# Interface changes in a nanobody designed against a Lactococcus bacteriocin immunity protein

The target is a bacteriocin immunity protein from Lactococcus, or possibly one domain of it. The site is a mostly helical surface with an adjoining loop. All structures and binding effects described here are computational predictions, with no experimental measurement behind them.

Target sequence: MDDKSKELYNMLDSAYNDPEIKGEKELTDLILSAADKLEKECDYVAVISDLSRGISKYYMSHKILPEKMGNIYDYIKPDVAHHQLDSKLLRDQAVASGLMASSYIF

Starting nanobody (VHH) sequence: QVQLQESGGGLVQAGGSLRLSCAASGSPLEIYFAGWYRQAPGKQREFVAISDDEDADYAGSVKGRFTISRDNAKNTVYLQMNSLEPEDTAVYYCNVDDFSTHYWGQGTQVTVSA

Here is the predicted structure of the unmutated complex.
């Protein structure tokens, strides 16, 4: 497990044991799913993308987010944004070459 | 720092429709949650709708009638309001946030006549 995955795993473990989070099944399920995928060495970008999605859905429905979940979101967000930018750059290159037209528009 | 400008409010008959717009500047909307709140005279501000790039959530009183959407190229979030009722009369506020900091627009008046 690389350094980014190890650090994220430690943050997930800390959040799982936080009293503010422990009673929130939706959050503890997200934490356990992400931690399991990191232990199995699943693709890091896929893990953080799914985790980011789950945290966003929790926030939109509850209008609050426990501090440690916010810290996890802030930790993974630059890499999620980088992946989104890299995908856009690849799509823009493919559009310029005619390979991936319109599938990425809007 | 995000600046927000609402537009599209006005007077409409019950059963009618309006589309509110909120243009953002200073930062890309796609990295924020964006939504709408409203405040009727003499009442507390209440949640209407919220979105990110993929999903949305709504207050129960507007679900099925209102739709939030985004245009990231225009840095704008919209609220399509259909089947309007007099109870929807309020000042509607655009809100943008990142969990800890909320940015608010000036508000736009929506008045629904019977």
């Amino acid at each position: 497990m690389d350094d980014k995955s190890k650090e994220l795993y430690n943050m997930l473990d800390s959040a799982y044991n936080d009293p503010e989070i422990k009673g929130e099944k939706e959050l503890t399920d997200l934490i356990l799913s992400a931690a399991d995928k990191l232990e199995k060495e699943c693709d890091y970008v896929a893990v953080i993308s799914d985790l980011s999605r789950g945290i966003s859905k929790y926030y939109m429905s509850h209008k609050i987010l426990p501090e440690k979940m916010g810290n996890i979101y802030d930790y993974i967000k630059p890499d999620v944004a980088h992946h989104q930018l890299d995908s856009k750059l690849l799509r823009d290159q493919a559009v310029a070459s005619g390979l991936m037209a319109s599938s990425y528009i809007f | 720092q995000v600046q927000l400008q609402e537009s599209g409010g006005g007077l409409v008959q019950a059963g009618g429709s309006l589309r509110l717009s909120c243009a953002a500047s200073g930062s890309p909307l796609e990295i924020y949650f964006a939504g709408w709140y409203r405040q009727a005279p003499g009442k507390q501000r209440e949640f209407v709708a919220i979105s990110d790039d993929e999903d949305a959530d709504y207050a129960g009183s507007v679900k099925g009638r209102f739709t939030i959407s985004r245009d990231n190229a225009k840095n704008t979030v919209y609220l399509q309001m259909n089947s309007l009722e007099p109870e929807d009369t309020a000042v509607y506020y655009c809100n943008v946030d990142d969990f800890s900091t909320h940015y608010w627009g000036q508000g736009t008046q929506v008045t629904v006549s019977a």

Residues are numbered sequentially along each chain, not by an antibody scheme. Initially, binder Phe33 (CDR1), Ile50 (CDR2), and Asp97 and Phe99 (CDR3) gather around target Tyr59 and Met60, while framework Phe47 meets target Lys63. The acidic CDR2 residues Asp52, Glu54, Asp55 and Asp57 face target Arg53, Lys57 and Lys63. Each round changes the baseline, the best nanobody so far, and is compared with it.

## Round 1

Ile31Leu/Asp57Tyr scores level with the baseline and is not retained. CDR1 position 31 only grazes target Lys77 with either side chain. In CDR2, Tyr57 gives up the salt bridge to target Lys63 and lies against Met60 and Ser61, so added packing may offset the lost charge pair.

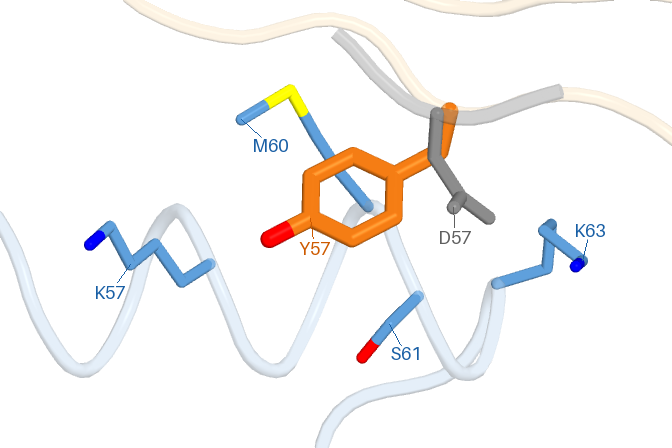
Asp57Tyr near target Met60, Ser61 and Lys63, with the old side chain gray, the new one orange and target residues blue. Here and below, any dashes link polar atoms that lie close in one sampled model; the text goes by what most predictions agree on, which may be fewer bonds.

## Round 2

Asp55Ser/Phe99Arg is predicted to weaken binding severely, and no reliable binding mode emerges. Binder Asp55 pairs with target Arg53 and Lys57, which neutral serine cannot do. Phe99 rests on target Tyr59, Leu65 and Tyr73, a largely nonpolar patch that may suit arginine poorly. Either change could be responsible.

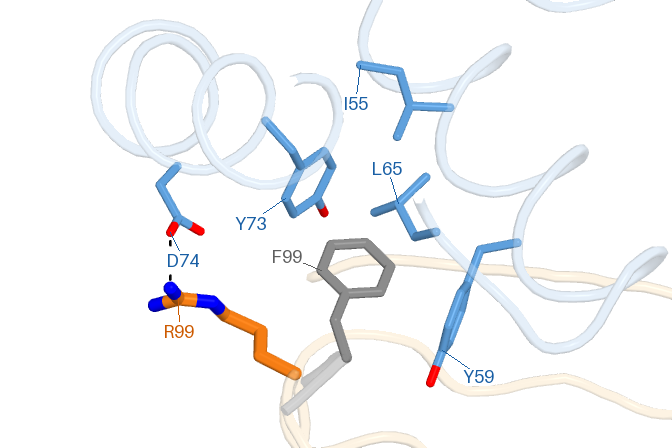
Phe99Arg beside target Tyr59, Leu65 and Tyr73.

## Round 3

Phe33Val/Asp55Ser/Asp57Glu/His102Ser scores far below the baseline, with the nanobody's placement uncertain. Valine is probably too short to cover target Ser56, Tyr59 and Met60 as Phe33 does, and Ser55 again removes a paired charge. Glu57 keeps its charge, and CDR3 His102 only brushes target Tyr59 to begin with, but the four effects cannot be separated.

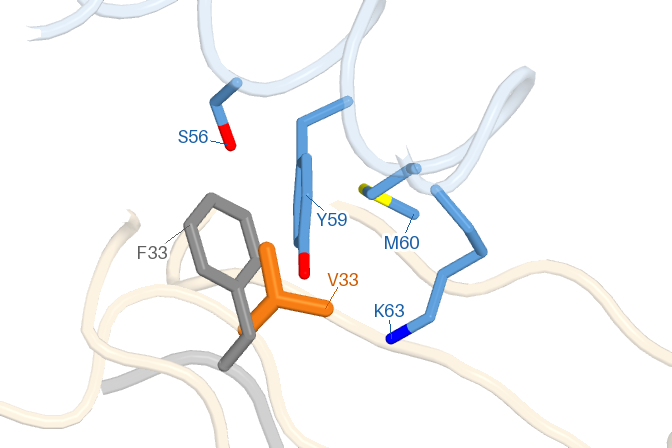
Phe33Val with target Ser56, Tyr59 and Met60.

## Round 4

For Glu54Gln/Asp55Trp, the predicted effect is negative. Binder Gln54 leaves target Arg53 and hydrogen-bonds to Gln84, while Trp55 exchanges salt bridges with target Arg53 and Lys57 for packing on Met60. The new contacts apparently do not repay the removal of two acids from this basic surface.

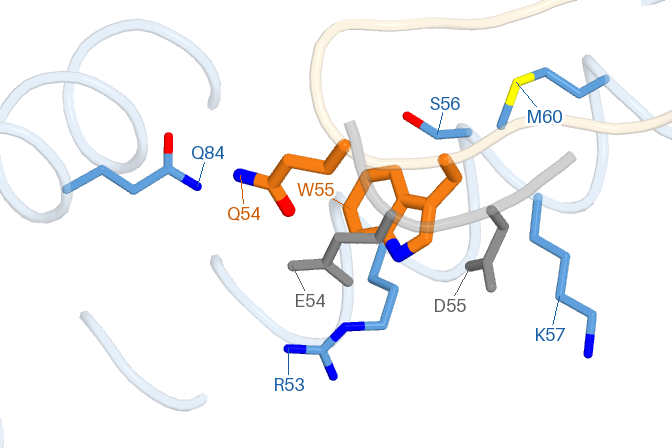
Glu54Gln and Asp55Trp near target Arg53, Lys57, Met60 and Gln84.

## Round 5

Phe33Val/Asp57Gly is predicted to destabilize the complex greatly, leaving no dependable model of the interface. The binder loses its ring over target Ser56, Tyr59 and Met60, along with the side chain that touches Met60 and pairs with Lys63. Val33 has now appeared in two heavy losses, though never alone.

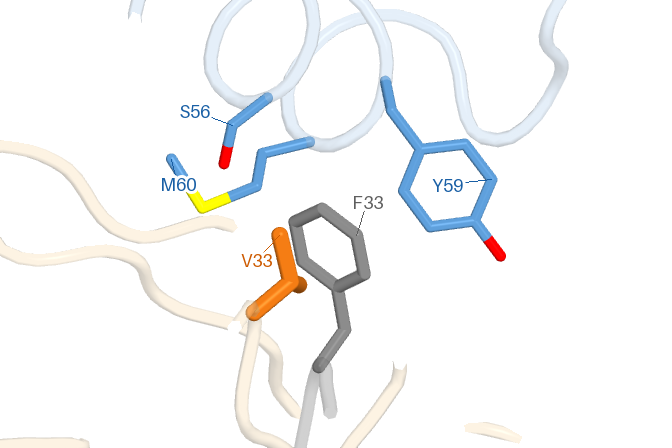
Phe33Val facing target Ser56, Tyr59 and Met60.

## Round 6

Phe33Ser/Ser51Phe is expected to reduce affinity sharply, and the binding geometry is unresolved. Small, polar Ser33 would leave target Tyr59 and Met60 less covered. Binder Ser51 has only marginal contact with target Met60, and a bulky ring there might distort CDR2.

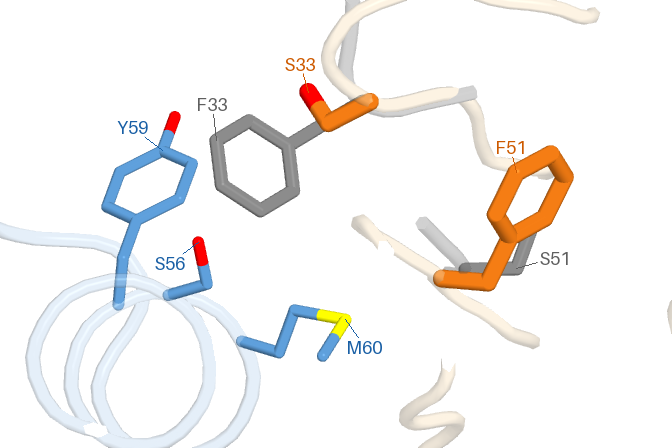
Phe33Ser/Ser51Phe laid onto the earlier design's pose, with target Ser56, Tyr59 and Met60.

## Round 7

Ile50Leu/Ser51Thr/Glu54Gln/Phe99Pro falls far below the baseline in score and yields no trustworthy pose. Proline removes the ring resting on target Tyr59, Leu65 and Tyr73 and constrains the CDR3 backbone. Gln54 cannot form a salt bridge to target Arg53, and Leu50 and Thr51 reshape the binder beside target Met60. Any of these may contribute.

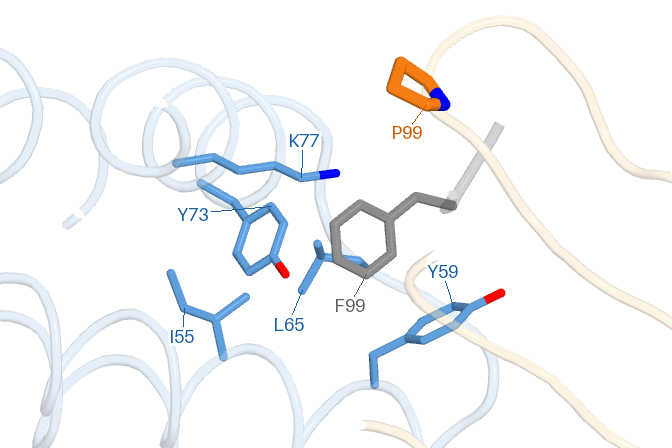
Phe99Pro laid onto the earlier design's pose, near target Tyr59, Leu65 and Tyr73.

## Round 8

Asp52Tyr/Asp55Glu is predicted to weaken binding. Binder Tyr52 lies against target Ser56 and Met60 but lacks the aspartate's salt bridge to Arg53. Glu55, though still acidic, merely skims target Lys57 and Met60. Unchanged binder Glu54 also loses target Arg53, suggesting that the acidic cluster depends on geometry as well as charge.

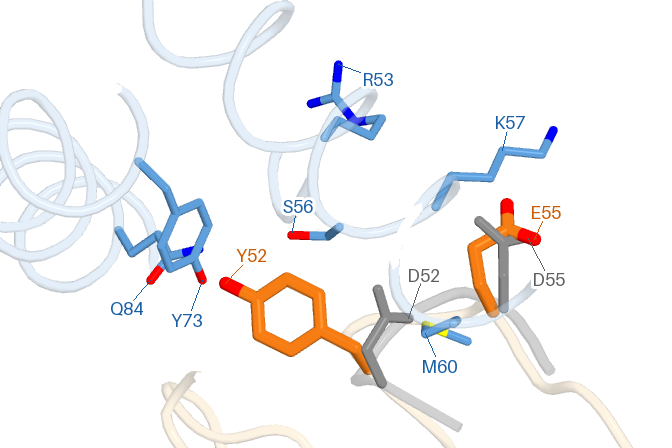
Asp52Tyr and Asp55Glu near target Arg53, Ser56, Lys57 and Met60.

## Round 9

The predicted effect of Ser51Asn/Asp52Glu/Asp57Pro/Phe99Trp is strongly negative, with no well-defined complex. Glu52 lengthens a side chain paired with target Arg53, Pro57 removes the partner of target Lys63, and Asn51 further alters CDR2. Trp99 may be too large for the patch at target Tyr59, Leu65 and Tyr73, but its effect is not isolated.

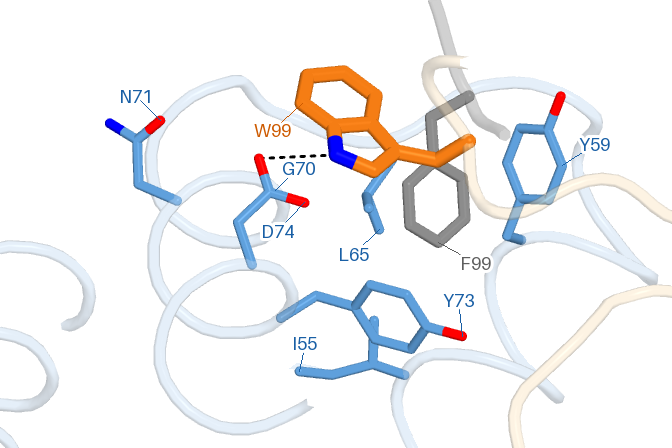
Phe99Trp beside target Tyr59, Leu65 and Tyr73.

## Round 10

With Phe33Glu/His102Trp, affinity is expected to drop steeply, and the nanobody cannot be placed reliably. Glu33 would put a charge where a ring covers target Tyr59 and Met60, while Trp102 adds bulk at the interface edge. Every non-aromatic replacement of binder Phe33 so far accompanies a large predicted loss.

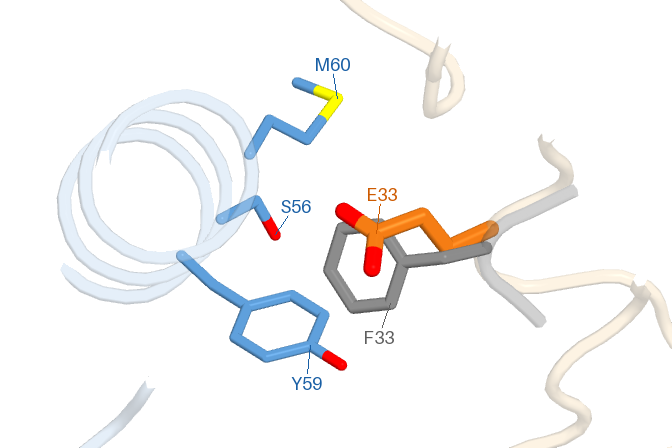
Phe33Glu laid onto the earlier design's pose, with target Ser56, Tyr59 and Met60.

## Round 11

Asp97Trp/Phe99Ile scores below the baseline. The nanobody shifts: Trp97 still hydrogen-bonds to target Tyr59 but packs against Phe106, and Ile99 keeps target Tyr59 and Tyr73 while trading Leu65 for Tyr104. Binder Phe47 and Ile50 also meet target Phe106, and Phe33 reaches Tyr73. The bulky tryptophan may force this rearrangement, whose new contacts bring no net benefit.

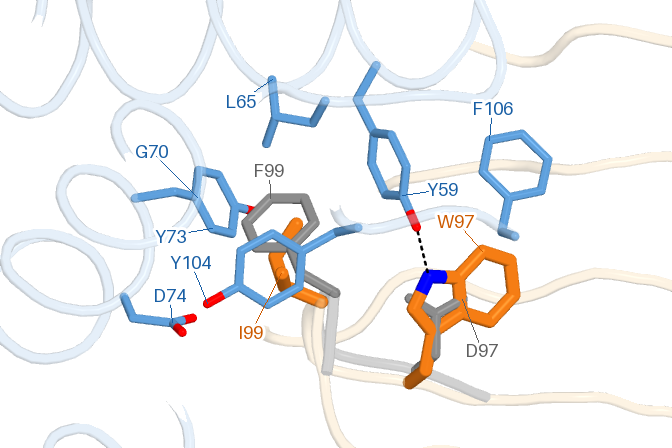
Asp97Trp and Phe99Ile near target Tyr59, Tyr73, Tyr104 and Phe106, with the old binder laid onto the new pose.

## Round 12

Phe99Ile/Ser100Arg is predicted to strengthen binding and becomes the baseline. Ile99 preserves the packing on target Tyr59, Leu65 and Tyr73. In CDR3, Ser100 has no persistent target contact, whereas Arg100 forms salt bridges with target Glu67 and Asp74, rests on Gly70, and hydrogen-bonds to Asn71 and the Gly70 backbone. Reaching this acidic patch is the likeliest source of the gain, although arginine is not tested alone.

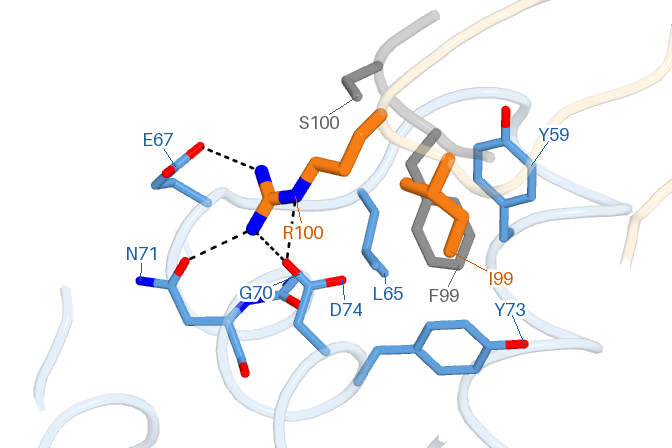
Phe99Ile and Ser100Arg with target Tyr59, Leu65, Glu67, Asn71, Tyr73 and Asp74.

## Round 13

Glu54Tyr/Asp57Phe/Asp97Asn/Ile99Leu scores above the baseline, and all four changes carry forward. Tyr54 packs along target Arg53 without a salt bridge, and Phe57 trades the pairing with target Lys63 for a surface spanning Lys57, Met60 and Ser61. Asn97 and Leu99 keep their predecessors' contacts, including the hydrogen bond from position 97 to target Tyr59. Binder Asp53 gains a hydrogen bond to target Gln84, and binder Asp55 packs on target Lys57. Broader packing could explain the result, but no single change can be credited.

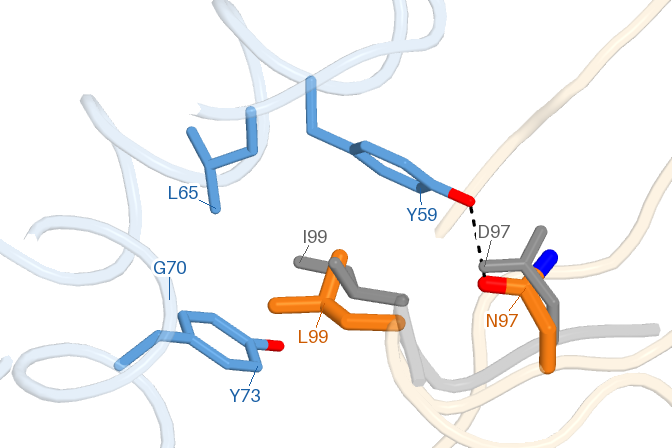
Asp97Asn and Ile99Leu near target Tyr59, Leu65 and Tyr73.

## Round 14

Phe33His/Asp55Gln leaves predicted binding essentially unchanged, and the baseline stands. His33 still covers target Ser56, Tyr59 and Met60, losing Tyr73 but hydrogen-bonding to Ser56, which suggests that a flat ring is what this position needs. Gln55 lies against target Lys57 and Met60. Binder Asp52 and position 55 both lose their salt bridges to target Arg53, and the contact between binder Asp53 and target Gln84 disappears. New CDR1 contacts with target Lys77, Leu85 and Lys88 may compensate.

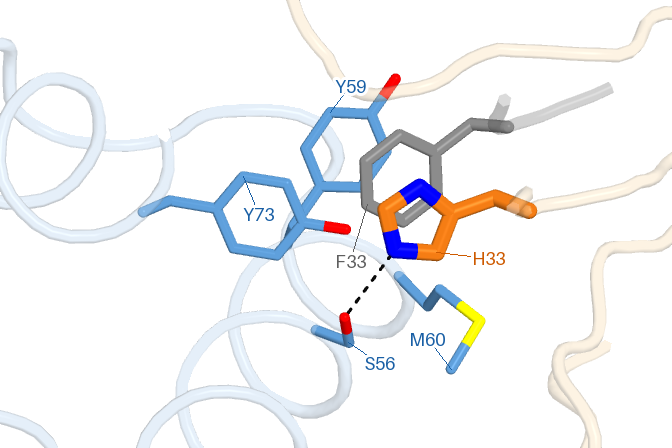
Phe33His with target Ser56, Tyr59, Met60 and Tyr73.

## Round 15

Glu30His/Ile50Tyr is predicted to destabilize the complex markedly. In CDR1, His30 loses the glutamate's salt bridge to target Lys88. Tyr50 reaches target Lys63 as well as Met60, but its bulk may displace CDR2: binder Asp52 releases target Arg53, and Tyr54 replaces binder Asp53 as the partner of target Gln84.

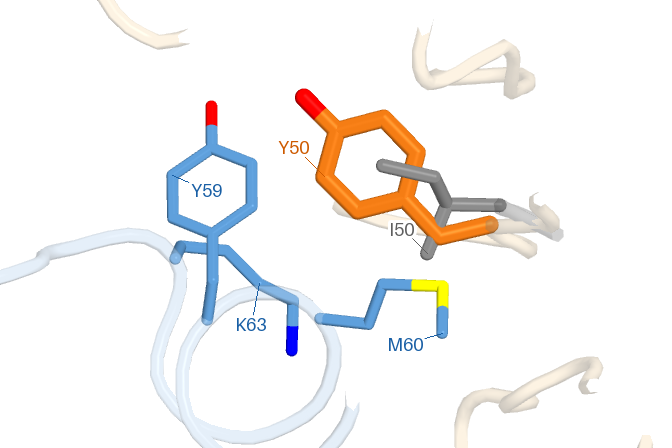
Ile50Tyr near target Tyr59, Met60 and Lys63.

## Round 16

Tyr54Trp/Asn97Ile scores far below the baseline. Trp54 still lies on target Arg53, but binder Asp52 loses its salt bridge there. Ile97 cannot hydrogen-bond through its side chain and hardly reaches target Tyr59. Because round 14 tolerates losing the same salt bridge, the missing Tyr59 interaction may matter more.

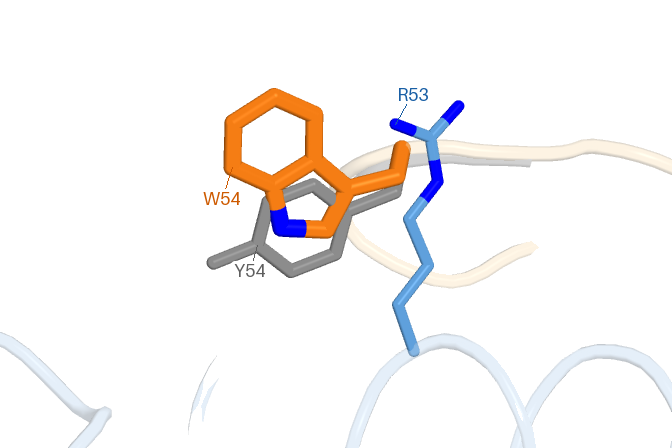
Tyr54Trp beside target Arg53, with the old binder laid onto the new pose.

## Round 17

Ile31Asp/Leu99His is expected to enhance affinity and is adopted as the baseline. His99 keeps the packing on target Tyr59, Leu65 and Tyr73, adds Gly70 and hydrogen-bonds to Asp74. Asp31 makes no lasting contact, where isoleucine grazes target Lys77 and Ala81. Binder Glu30, Asp53 and Arg100 lose their links to target Lys88, Gln84 and the Gly70 backbone, respectively. Histidine plausibly outweighs these losses by suiting the boundary between nonpolar and acidic surfaces, though a role for Asp31 is not excluded.

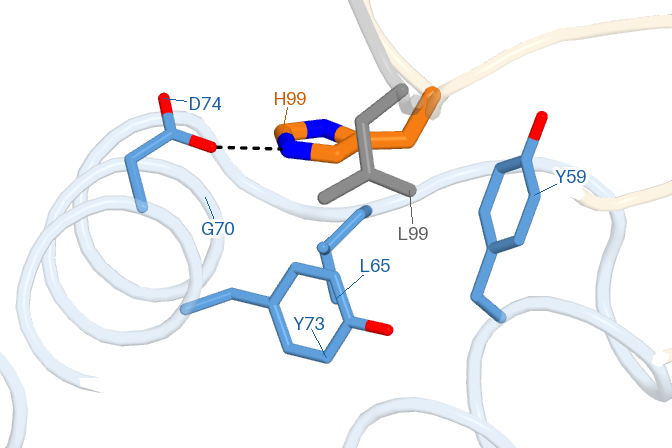
Leu99His with target Tyr59, Leu65, Gly70, Tyr73 and Asp74.

## Round 18

Asn97Phe/Arg100His has a large negative predicted effect. Phe97 packs on target Tyr59 and Leu65 without the hydrogen bond and seems to crowd out binder His99, which loses both residues. His100 offers only hydrogen bonds to target Glu67 and Asp74 in place of salt bridges, and no longer reaches Asn71. Binder Phe57 also loses target Lys57. New contacts from binder Ile50 and His102 to target Tyr59 apparently cannot compensate.

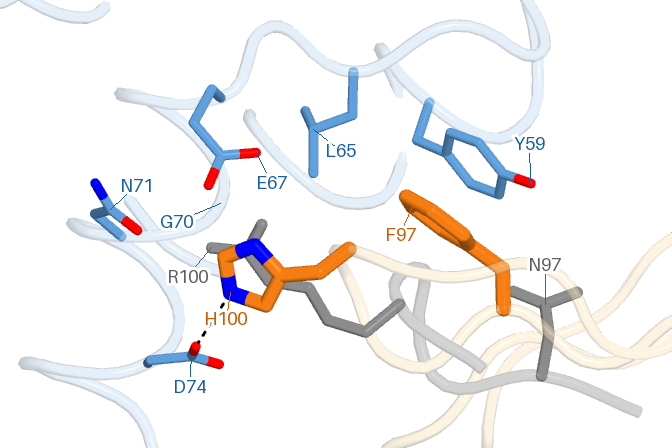
Asn97Phe and Arg100His near target Tyr59, Leu65, Glu67, Asn71 and Asp74.

## The final design and what the target favors

The best design is that of round 17, carrying Ile31Asp/Glu54Tyr/Asp57Phe/Asp97Asn/Phe99His/Ser100Arg relative to the start. It scores far above the starting nanobody, and its interface is predicted with confidence.

Final sequence: QVQLQESGGGLVQAGGSLRLSCAASGSPLEDYFAGWYRQAPGKQREFVAISDDYDAFYAGSVKGRFTISRDNAKNTVYLQMNSLEPEDTAVYYCNVNDHRTHYWGQGTQVTVSA

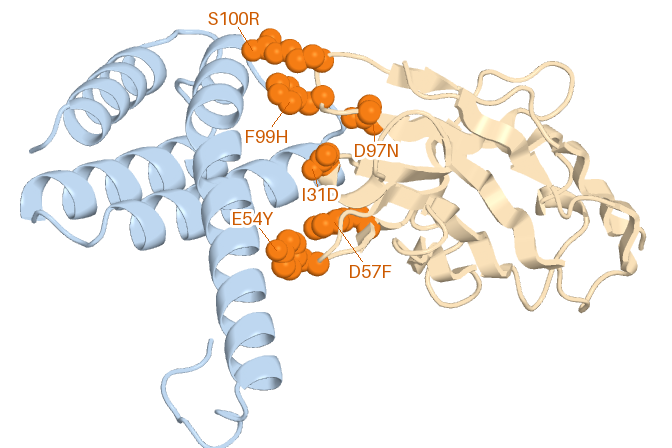
The final complex, with the target pale blue, the binder pale orange and side chains that differ from the start as orange spheres.

The predictions favor close coverage of target Tyr59 and Met60, flanked by complementary charges; since changes always come in groups, preferences at single positions are inferences. At the center, they favor a ring at binder position 33, phenylalanine or histidine, with Ile50 against target Met60 and Phe47 against target Lys63. Position 97 suits a small hydrogen-bonding partner for target Tyr59, asparagine or aspartate. Position 99 accepts several medium-sized side chains over target Tyr59, Leu65 and Tyr73, with histidine also reaching Asp74.

On the acidic flank, the predictions favor binder Arg100, long and charged enough to bridge target Glu67 and Asp74. On the basic flank, they favor binder Asp52 and Asp55 facing target Arg53, although not every salt bridge is essential. Beside them, Tyr54 packs on target Arg53 and hydrogen-bonds to Gln84, and Phe57 covers target Lys57, Met60 and Ser61.

The predictions argue against small or acidic residues at binder position 33, hydrophobic or bulky ones at 97, tyrosine at 50, histidine at 100, and arginine, proline or tryptophan at 99. Added bulk appears unhelpful wherever it displaces well-matched polar contacts.